# Side-chain changes in a minibinder against a peptidase C39 domain

A loop proline stands out at this site on a peptidase C39 domain-containing protein from Pseudomonadota: in the starting model, side chains from three strands of a 90-residue minibinder converged on it. All structures and binding effects described here came from computation, and none is an experimental finding.

Target sequence: MCGALCIKGESVLEPVVQEEATGCGIASVANILGKTYSEMKAVANAMGIHASDKSLWSDTQYVRRMLSSAGVKTSADETPFESWEALPNLALLSIKHHQEEGKDFWHWVVFKRVGGQPFVLDSASYLPSNIRQDFDAMQPKWFIKVENA

Starting binder sequence: NRLIGRTRSRDARGRTVIKVLLEDNRGRLFVYRIVDPPRDPKRRIRVEVWYSDERGRWRLLKREYLKNVSLEEAERIARELLEKEKELLQ

Folding the sequences together gives this model.
């Protein structure tokens, strides 16, 4: 099935742009599940997951809970990033790592191969493009493998 | 140009933001971005054209404000502006 747009028989990507300042986890799950940001937010909030909840900003389990609620399986642990070539075809990826007062923080993005070509779906609203291929500018630390739905 | 991707979202001020990612026949990447404010008699639609430079950084080529146009017309104008700016890059 093509994405939301098909031109000349090629699939067109329609990534999710986050509509909350700290909504990258919700937006990344929305990207995987094919939901709009608002649809995914409604699901998340019904589960007690809120973008503004600071306790989630250093937590990796809430994205797994959202995916599991839709029947999508993930790897049990975060796997250290080794190379872009070694990534599975669909993964949650952590970038922009930093520490504040001993706690780790990061930005969630989605790595996806479409027709063998790698893309990063980055929901940050300030970006000129939410589809990235500037792999050298991103320094991922680990990933969570997502099983294709 | 090859259409790679498209987004539509609502920003914190309630404006509709459209971003369209295109690749030309030399593999160069461009975005046109449209910001359509909430319905308001004095609103102007903002159109921007961006390109990814040789180091992968996004650079604004042009920004224009349009009066009395529909969003559909603004997209047509954005595509025309993109082609004009693309020619100026050589």
């Amino acid at each position: 099935m093509c994405g939301a747009l098909c031109i000349k028989g090629e699939s067109v990507l329609e990534p999710v742009v986050q509509e909350e300042a700290t909504g990258c986890g919700i937006a990344s799950v929305a990207n995987i599940l094919g939901k709009t940001y608002s649809e995914m937010k409604a699901v998340a909030n019904a589960m007690g997951i809120h973008a503004s909840d600071k306790s989630l900003w250093s937590d990796t389990q809430y994205v797994r809970r959202m995916l599991s609620s839709a029947g999508v399986k993930t790897s049990a642990d975060e796997t250290p990033f080794e190379s872009w070539e070694a990534l599975p075809n669909l993964a949650l990826l952590s970038i922009k790592h930093h520490q504040e007062e001993g706690k780790d923080f990061w930005h969630w993005v989605v790595f996806k191969r479409v027709g063998g070509q790698p893309f990063v779906l980055d929901s940050a609203s300030y970006l000129p493009s939410n589809i990235r291929q500037d792999f050298d500018a991103m320094q991922p630390k680990w990933f969570i493998k997502v099983e294709n739905a | 140009n090859r259409l790679i991707g498209r987004t539509r979202s609502r920003d914190a001020r309630g404006r509709t933001v459209i971003k369209v990612l295109l690749e030309d026949n030399r593999g160069r990447l461009f975005v046109y971005r449209i910001v359509d404010p909430p319905r308001d008699p004095k609103r102007r639609i903002r159109v921007e054209v961006w390109y990814s430079d040789e180091r992968g950084r996004w650079r604004l080529l042009k920004r224009e404000y349009l009066k009395n146009v529909s969003l559909e017309e603004a997209e047509r104008i954005a595509r025309e502006l993109l082609e004009k700016e693309k020619e100026l890059l050589q």

That proline, target P128, was contacted by binder V31, W50 and W58. Nearby, binder K19 hydrogen-bonded to the target's S125, L127 and N130, and binder L21 rested on target I131. The binder's first strand ran along a second loop segment, target E10 to E19. Each variant carried one change to the binder and was compared with the reference, the best design up to that point.

## R33M

R33M, in the third strand, was predicted to be helpful and became the reference. The arginine had made no steady contact with the target, whereas the methionine just reached target P128. A flexible, nonpolar side chain plausibly suits the proline ring better than a charged one, although so light a contact may not explain the whole gain.

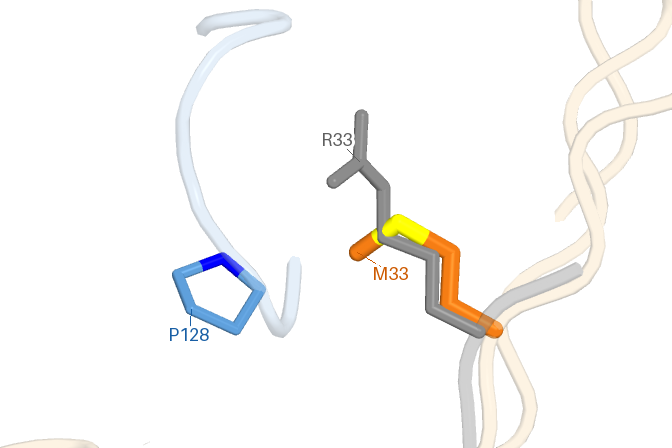
R33M beside target P128, with the old side chain in gray, the new one in orange and target residues in blue. These views use one predicted model apiece and draw its polar contacts as dashes; the text goes by what most predictions agree on, which may be fewer bonds.

## L21S

Predicted affinity decreased with L21S in the second strand, and the change was not kept. Leucine had packed against target I131; serine instead hydrogen-bonded to target S129, while binder I4 picked up a contact with I131. These new interactions apparently did not make up for the lost nonpolar cover.

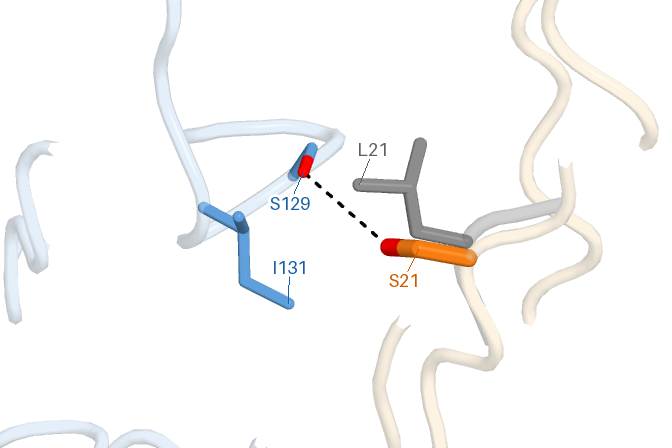
L21S with target S129 and I131.

## T7E

T7E, in the first strand, was predicted to be harmful and was set aside. Glutamate retained the threonine's packing on target P15 and V17 and also reached target N130, while binder M33 settled against P128. Contacts therefore increased, but placing a carboxylate beside two nonpolar residues may have carried a desolvation cost.

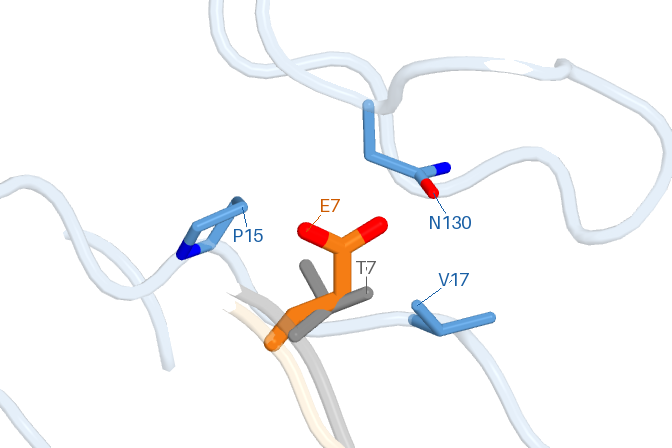
T7E with target P15, V17 and N130.

## L3V

L3V was predicted to be harmless, with no gain to displace the reference. Both side chains packed on target V12 from the first strand, suggesting that the shorter valine was sufficient for this contact.

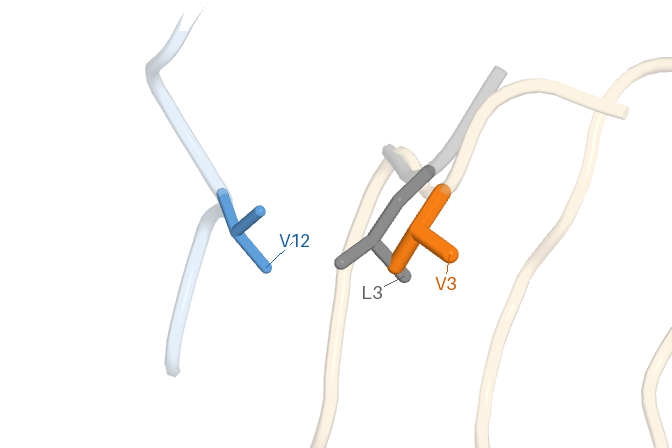
L3V next to target V12.

## R10H

R10H left predicted affinity about the same and was not adopted. Arginine and histidine each hydrogen-bonded to target E19 through the binder's backbone, an interaction that needs no particular side chain.

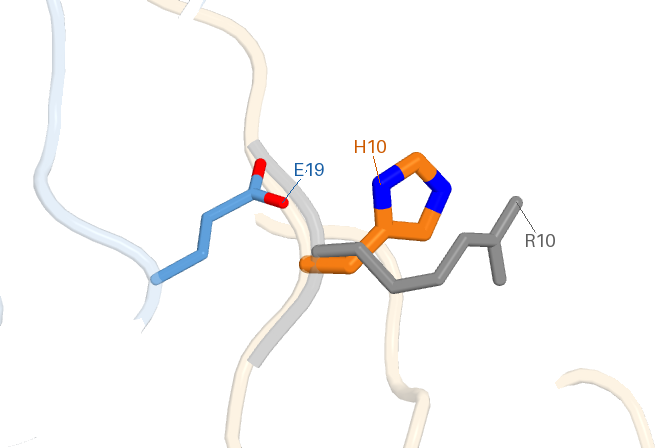
R10H and target E19.

## T7S

Predicted affinity increased with T7S, which joined R33M in the reference. Serine stayed against target P15 but gave up the threonine's contact with V17, and binder M33 now packed on target P128. That methionine contact had also appeared with T7E, so it could not alone account for the gain. A small, uncharged residue may simply fit more easily against this loop.

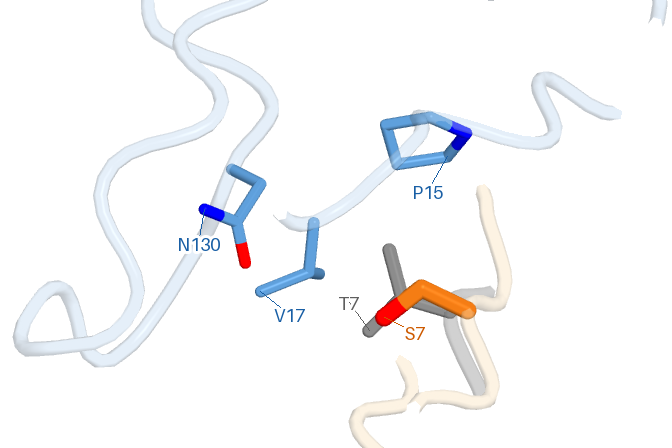
T7S with target P15, V17 and N130.

## L29R

In the third strand, L29R was predicted to be harmless but no better, so leucine stayed. It had no consistent partner on the target, whereas arginine formed a hydrogen bond to target Q133. Such a peripheral bond probably competes with water and yields little net benefit.

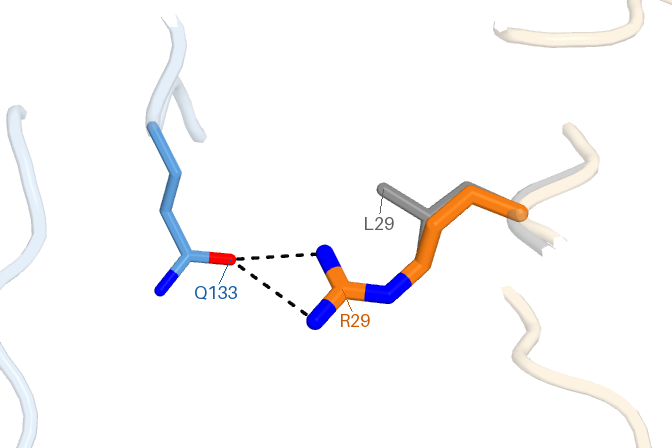
L29R and target Q133.

## S9V

S9V was predicted to be very harmful and was rejected. In the reference, this first-strand serine lay against target V17 and E19. Valine kept only the V17 contact, and the neighboring binder R10 lost its backbone hydrogen bond to E19. The bulkier, branched side chain may have pushed this end of the strand away from the target.

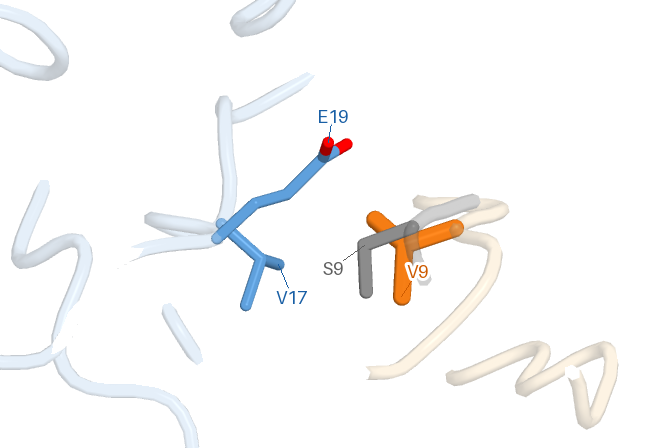
S9V with target V17 and E19.

## R6K

Predicted affinity was essentially unchanged by R6K, and the reference stood. Lysine preserved the backbone-to-backbone hydrogen bond between the binder's first strand and target L13, as expected for a conservative change at a main-chain contact.

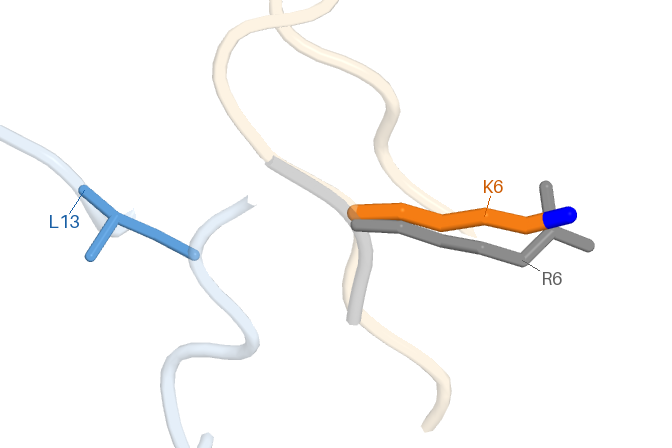
R6K alongside target L13.

## K19Q

K19Q, in the second strand, sharply decreased predicted affinity and was discarded. Lysine had hydrogen-bonded to the backbone of target S125 and L127, and to N130. Glutamine bonded to the backbone of L127 and P128 instead, while binder S9 and R10 both lost their contacts with target E19. An ammonium group can donate to several oxygens at once, and the shorter, neutral amide probably could not anchor the loop in the same way.

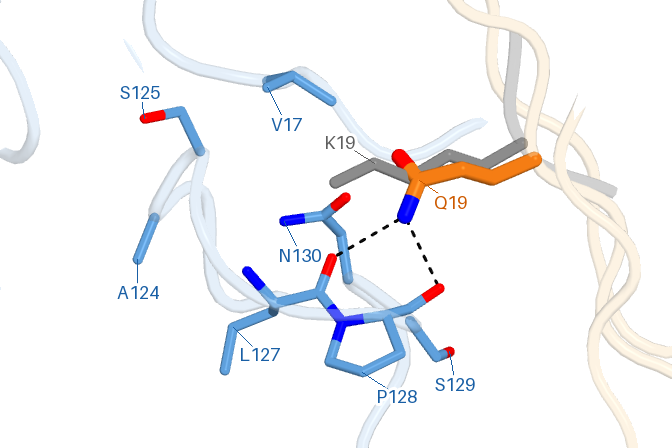
K19Q with the target loop from A124 to N130, and V17.

## R10E

R10E was predicted to be harmless, though it was not carried forward. The backbone hydrogen bond to target E19 survived, while binder M33 lost its packing on P128. Tolerance of a charge reversal next to a target glutamate supported the view that binder position 10 contributed mainly through its main chain.

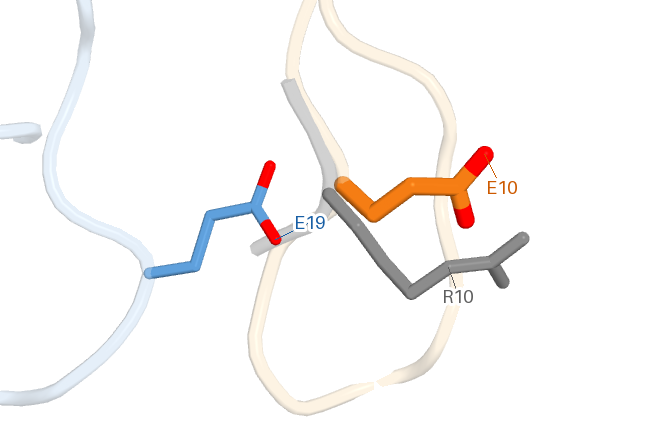
Binder change R10E and target E19.

## L3Q

L3Q had little effect on predicted affinity and did not replace the reference. Where leucine had packed on target V12, glutamine only grazed S11 and V12, and binder M33 again slipped off P128. Taken with L3V, this suggested that the V12 contact contributed little.

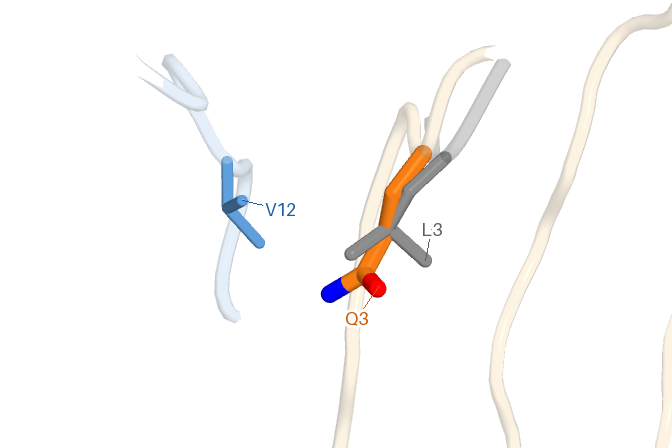
L3Q next to target V12.

## K19Y

A large decrease in predicted affinity followed K19Y, and lysine was retained. The variant could not be placed reliably on the target, so its contacts were unknown. A rigid, uncharged ring seems poorly suited to reproducing the lysine's bonds to target S125, L127 and N130.

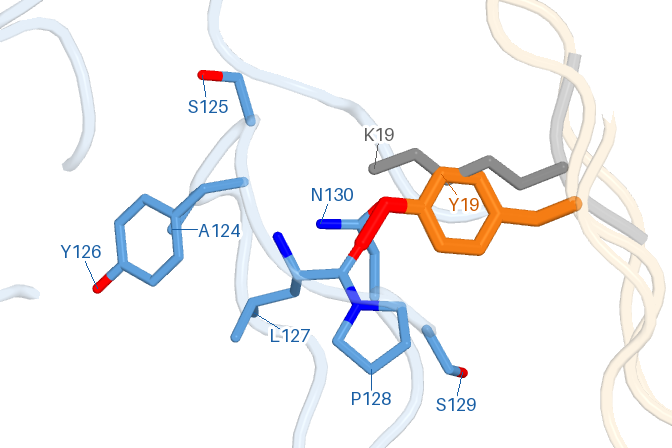
K19Y with target residues A124 to N130.

## I4L

I4L, in the first strand, was predicted to be harmless and left the reference as it was. The backbone-to-backbone hydrogen bond with target L13 persisted. Leucine matches isoleucine in size and nonpolar character, and presumably occupied much the same space.

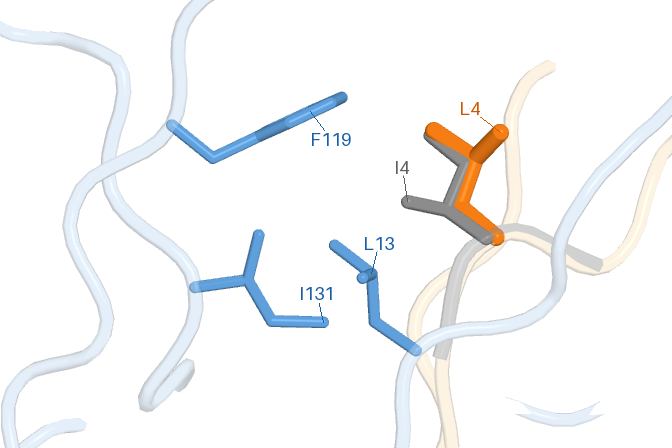
I4L with target L13, F119 and I131.

## I4G

I4G was predicted to be severely harmful and was dropped. No dependable binding arrangement emerged, even though the isoleucine's bond to target L13 had used only backbone atoms. Glycine may have loosened the strand and left a gap near the target's nonpolar L13, F119 and I131.

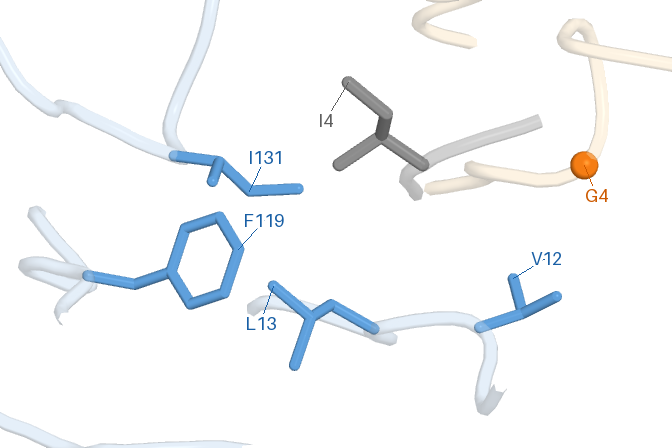
I4G laid onto the earlier design's pose, with target V12, L13, F119 and I131.

## I4W

Predicted affinity also decreased steeply with I4W, which was not kept. The binder's position on the target became uncertain. Tryptophan is largely nonpolar, but its indole was probably too big for a space that accepted isoleucine and leucine, which would have hindered pairing with target L13.

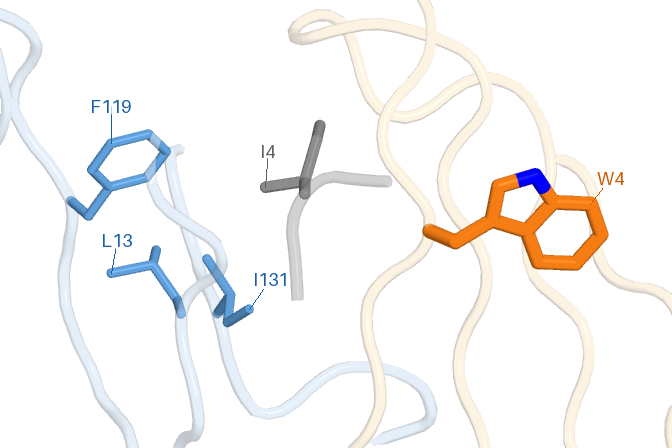
I4W superimposed on the earlier design's pose, with target L13, F119 and I131.

## I4H

I4H was predicted to be very harmful, and isoleucine remained. Again the modelled complex was too uncertain to show whether the bond to target L13 survived. Histidine is much smaller than tryptophan, so bulk was unlikely to be the only constraint; its flat, polar ring may be a poor match for these nonpolar surroundings.

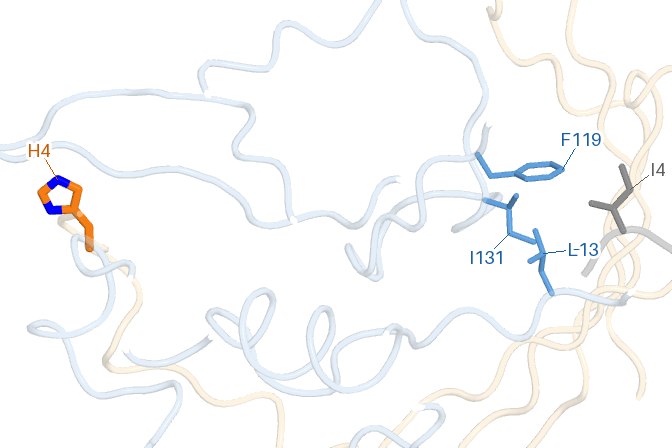
I4H placed on the earlier design's pose, with target L13, F119 and I131.

## R6V

R6V was predicted to be harmless, and the reference was unchanged. Valine maintained the main-chain bond with target L13 despite being short and uncharged. Positions 4 and 6 of the binder thus bonded to the same target residue, yet position 6 accepted side chains of very different size and charge.

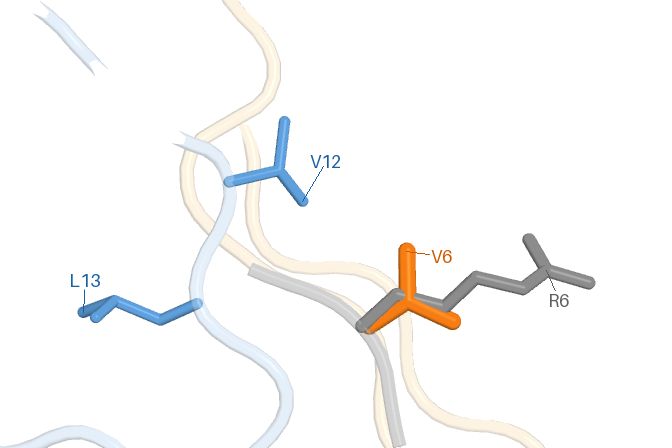
R6V with target V12 and L13.

## K19L

K19L greatly decreased predicted affinity and was rejected. The variant found no well-defined position on the target. Leucine's side chain cannot donate hydrogen bonds to target S125, L127 or N130. Together with the glutamine and tyrosine results, this pointed to a need for the lysine's reach and charged tip.

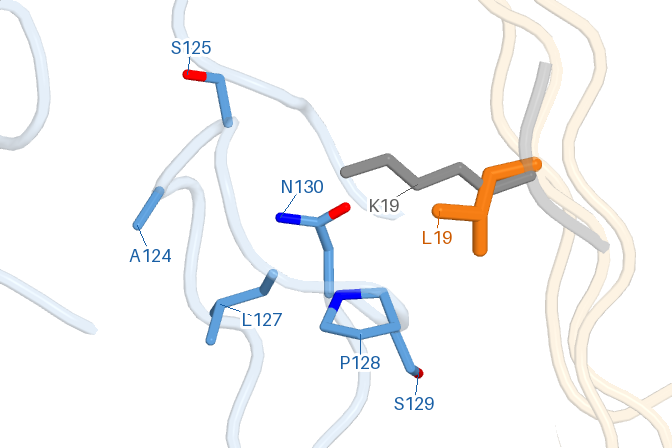
K19L overlaid on the earlier design's pose, with target A124, S125 and L127 to N130.

## The best design

The best design combined R33M and T7S. Its predicted affinity was far higher than that of the starting binder, and its interface was modelled with confidence.

Final binder sequence: NRLIGRSRSRDARGRTVIKVLLEDNRGRLFVYMIVDPPRDPKRRIRVEVWYSDERGRWRLLKREYLKNVSLEEAERIARELLEKEKELLQ

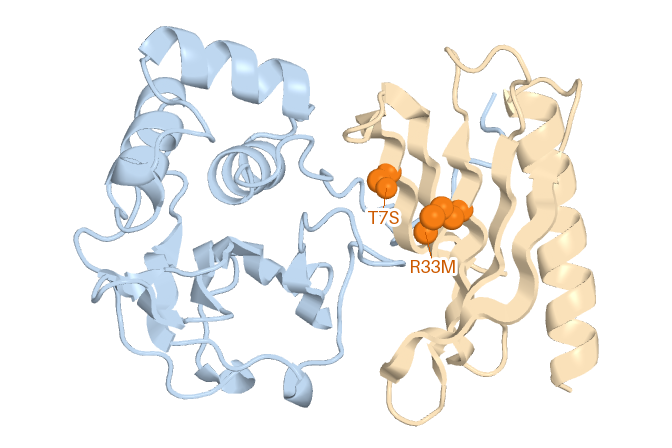
The whole final complex, with the target in pale blue, the binder in pale orange and the side chains that differ from the start as orange spheres.

## What the target wants from a binder

The predictions favored a strand that hydrogen-bonds to target L13 through the backbone of binder positions 4 and 6, and to target E19 through that of position 10. Position 4 needed a medium-sized aliphatic residue, isoleucine or leucine; glycine, tryptophan and histidine were strongly disfavored. Small residues suited the rest of this contact, with serine preferred to threonine or glutamate at position 7, and to valine at position 9.

At the other loop, the models favored lysine at binder position 19, bonding to target S125, L127 and N130; glutamine, tyrosine and leucine all did far worse. They also favored leucine over serine at position 21, against target I131, and methionine over arginine at position 33, beside target P128. Binder V31, W50 and W58 covered that proline as well, but were never varied.

Binder positions 3, 6, 10 and 29 tolerated the changes tried, without predicted gain. Overall, the predictions argued against trading nonpolar packing for a hydrogen bond, enlarging the serines at positions 7 and 9, or replacing the lysine at position 19.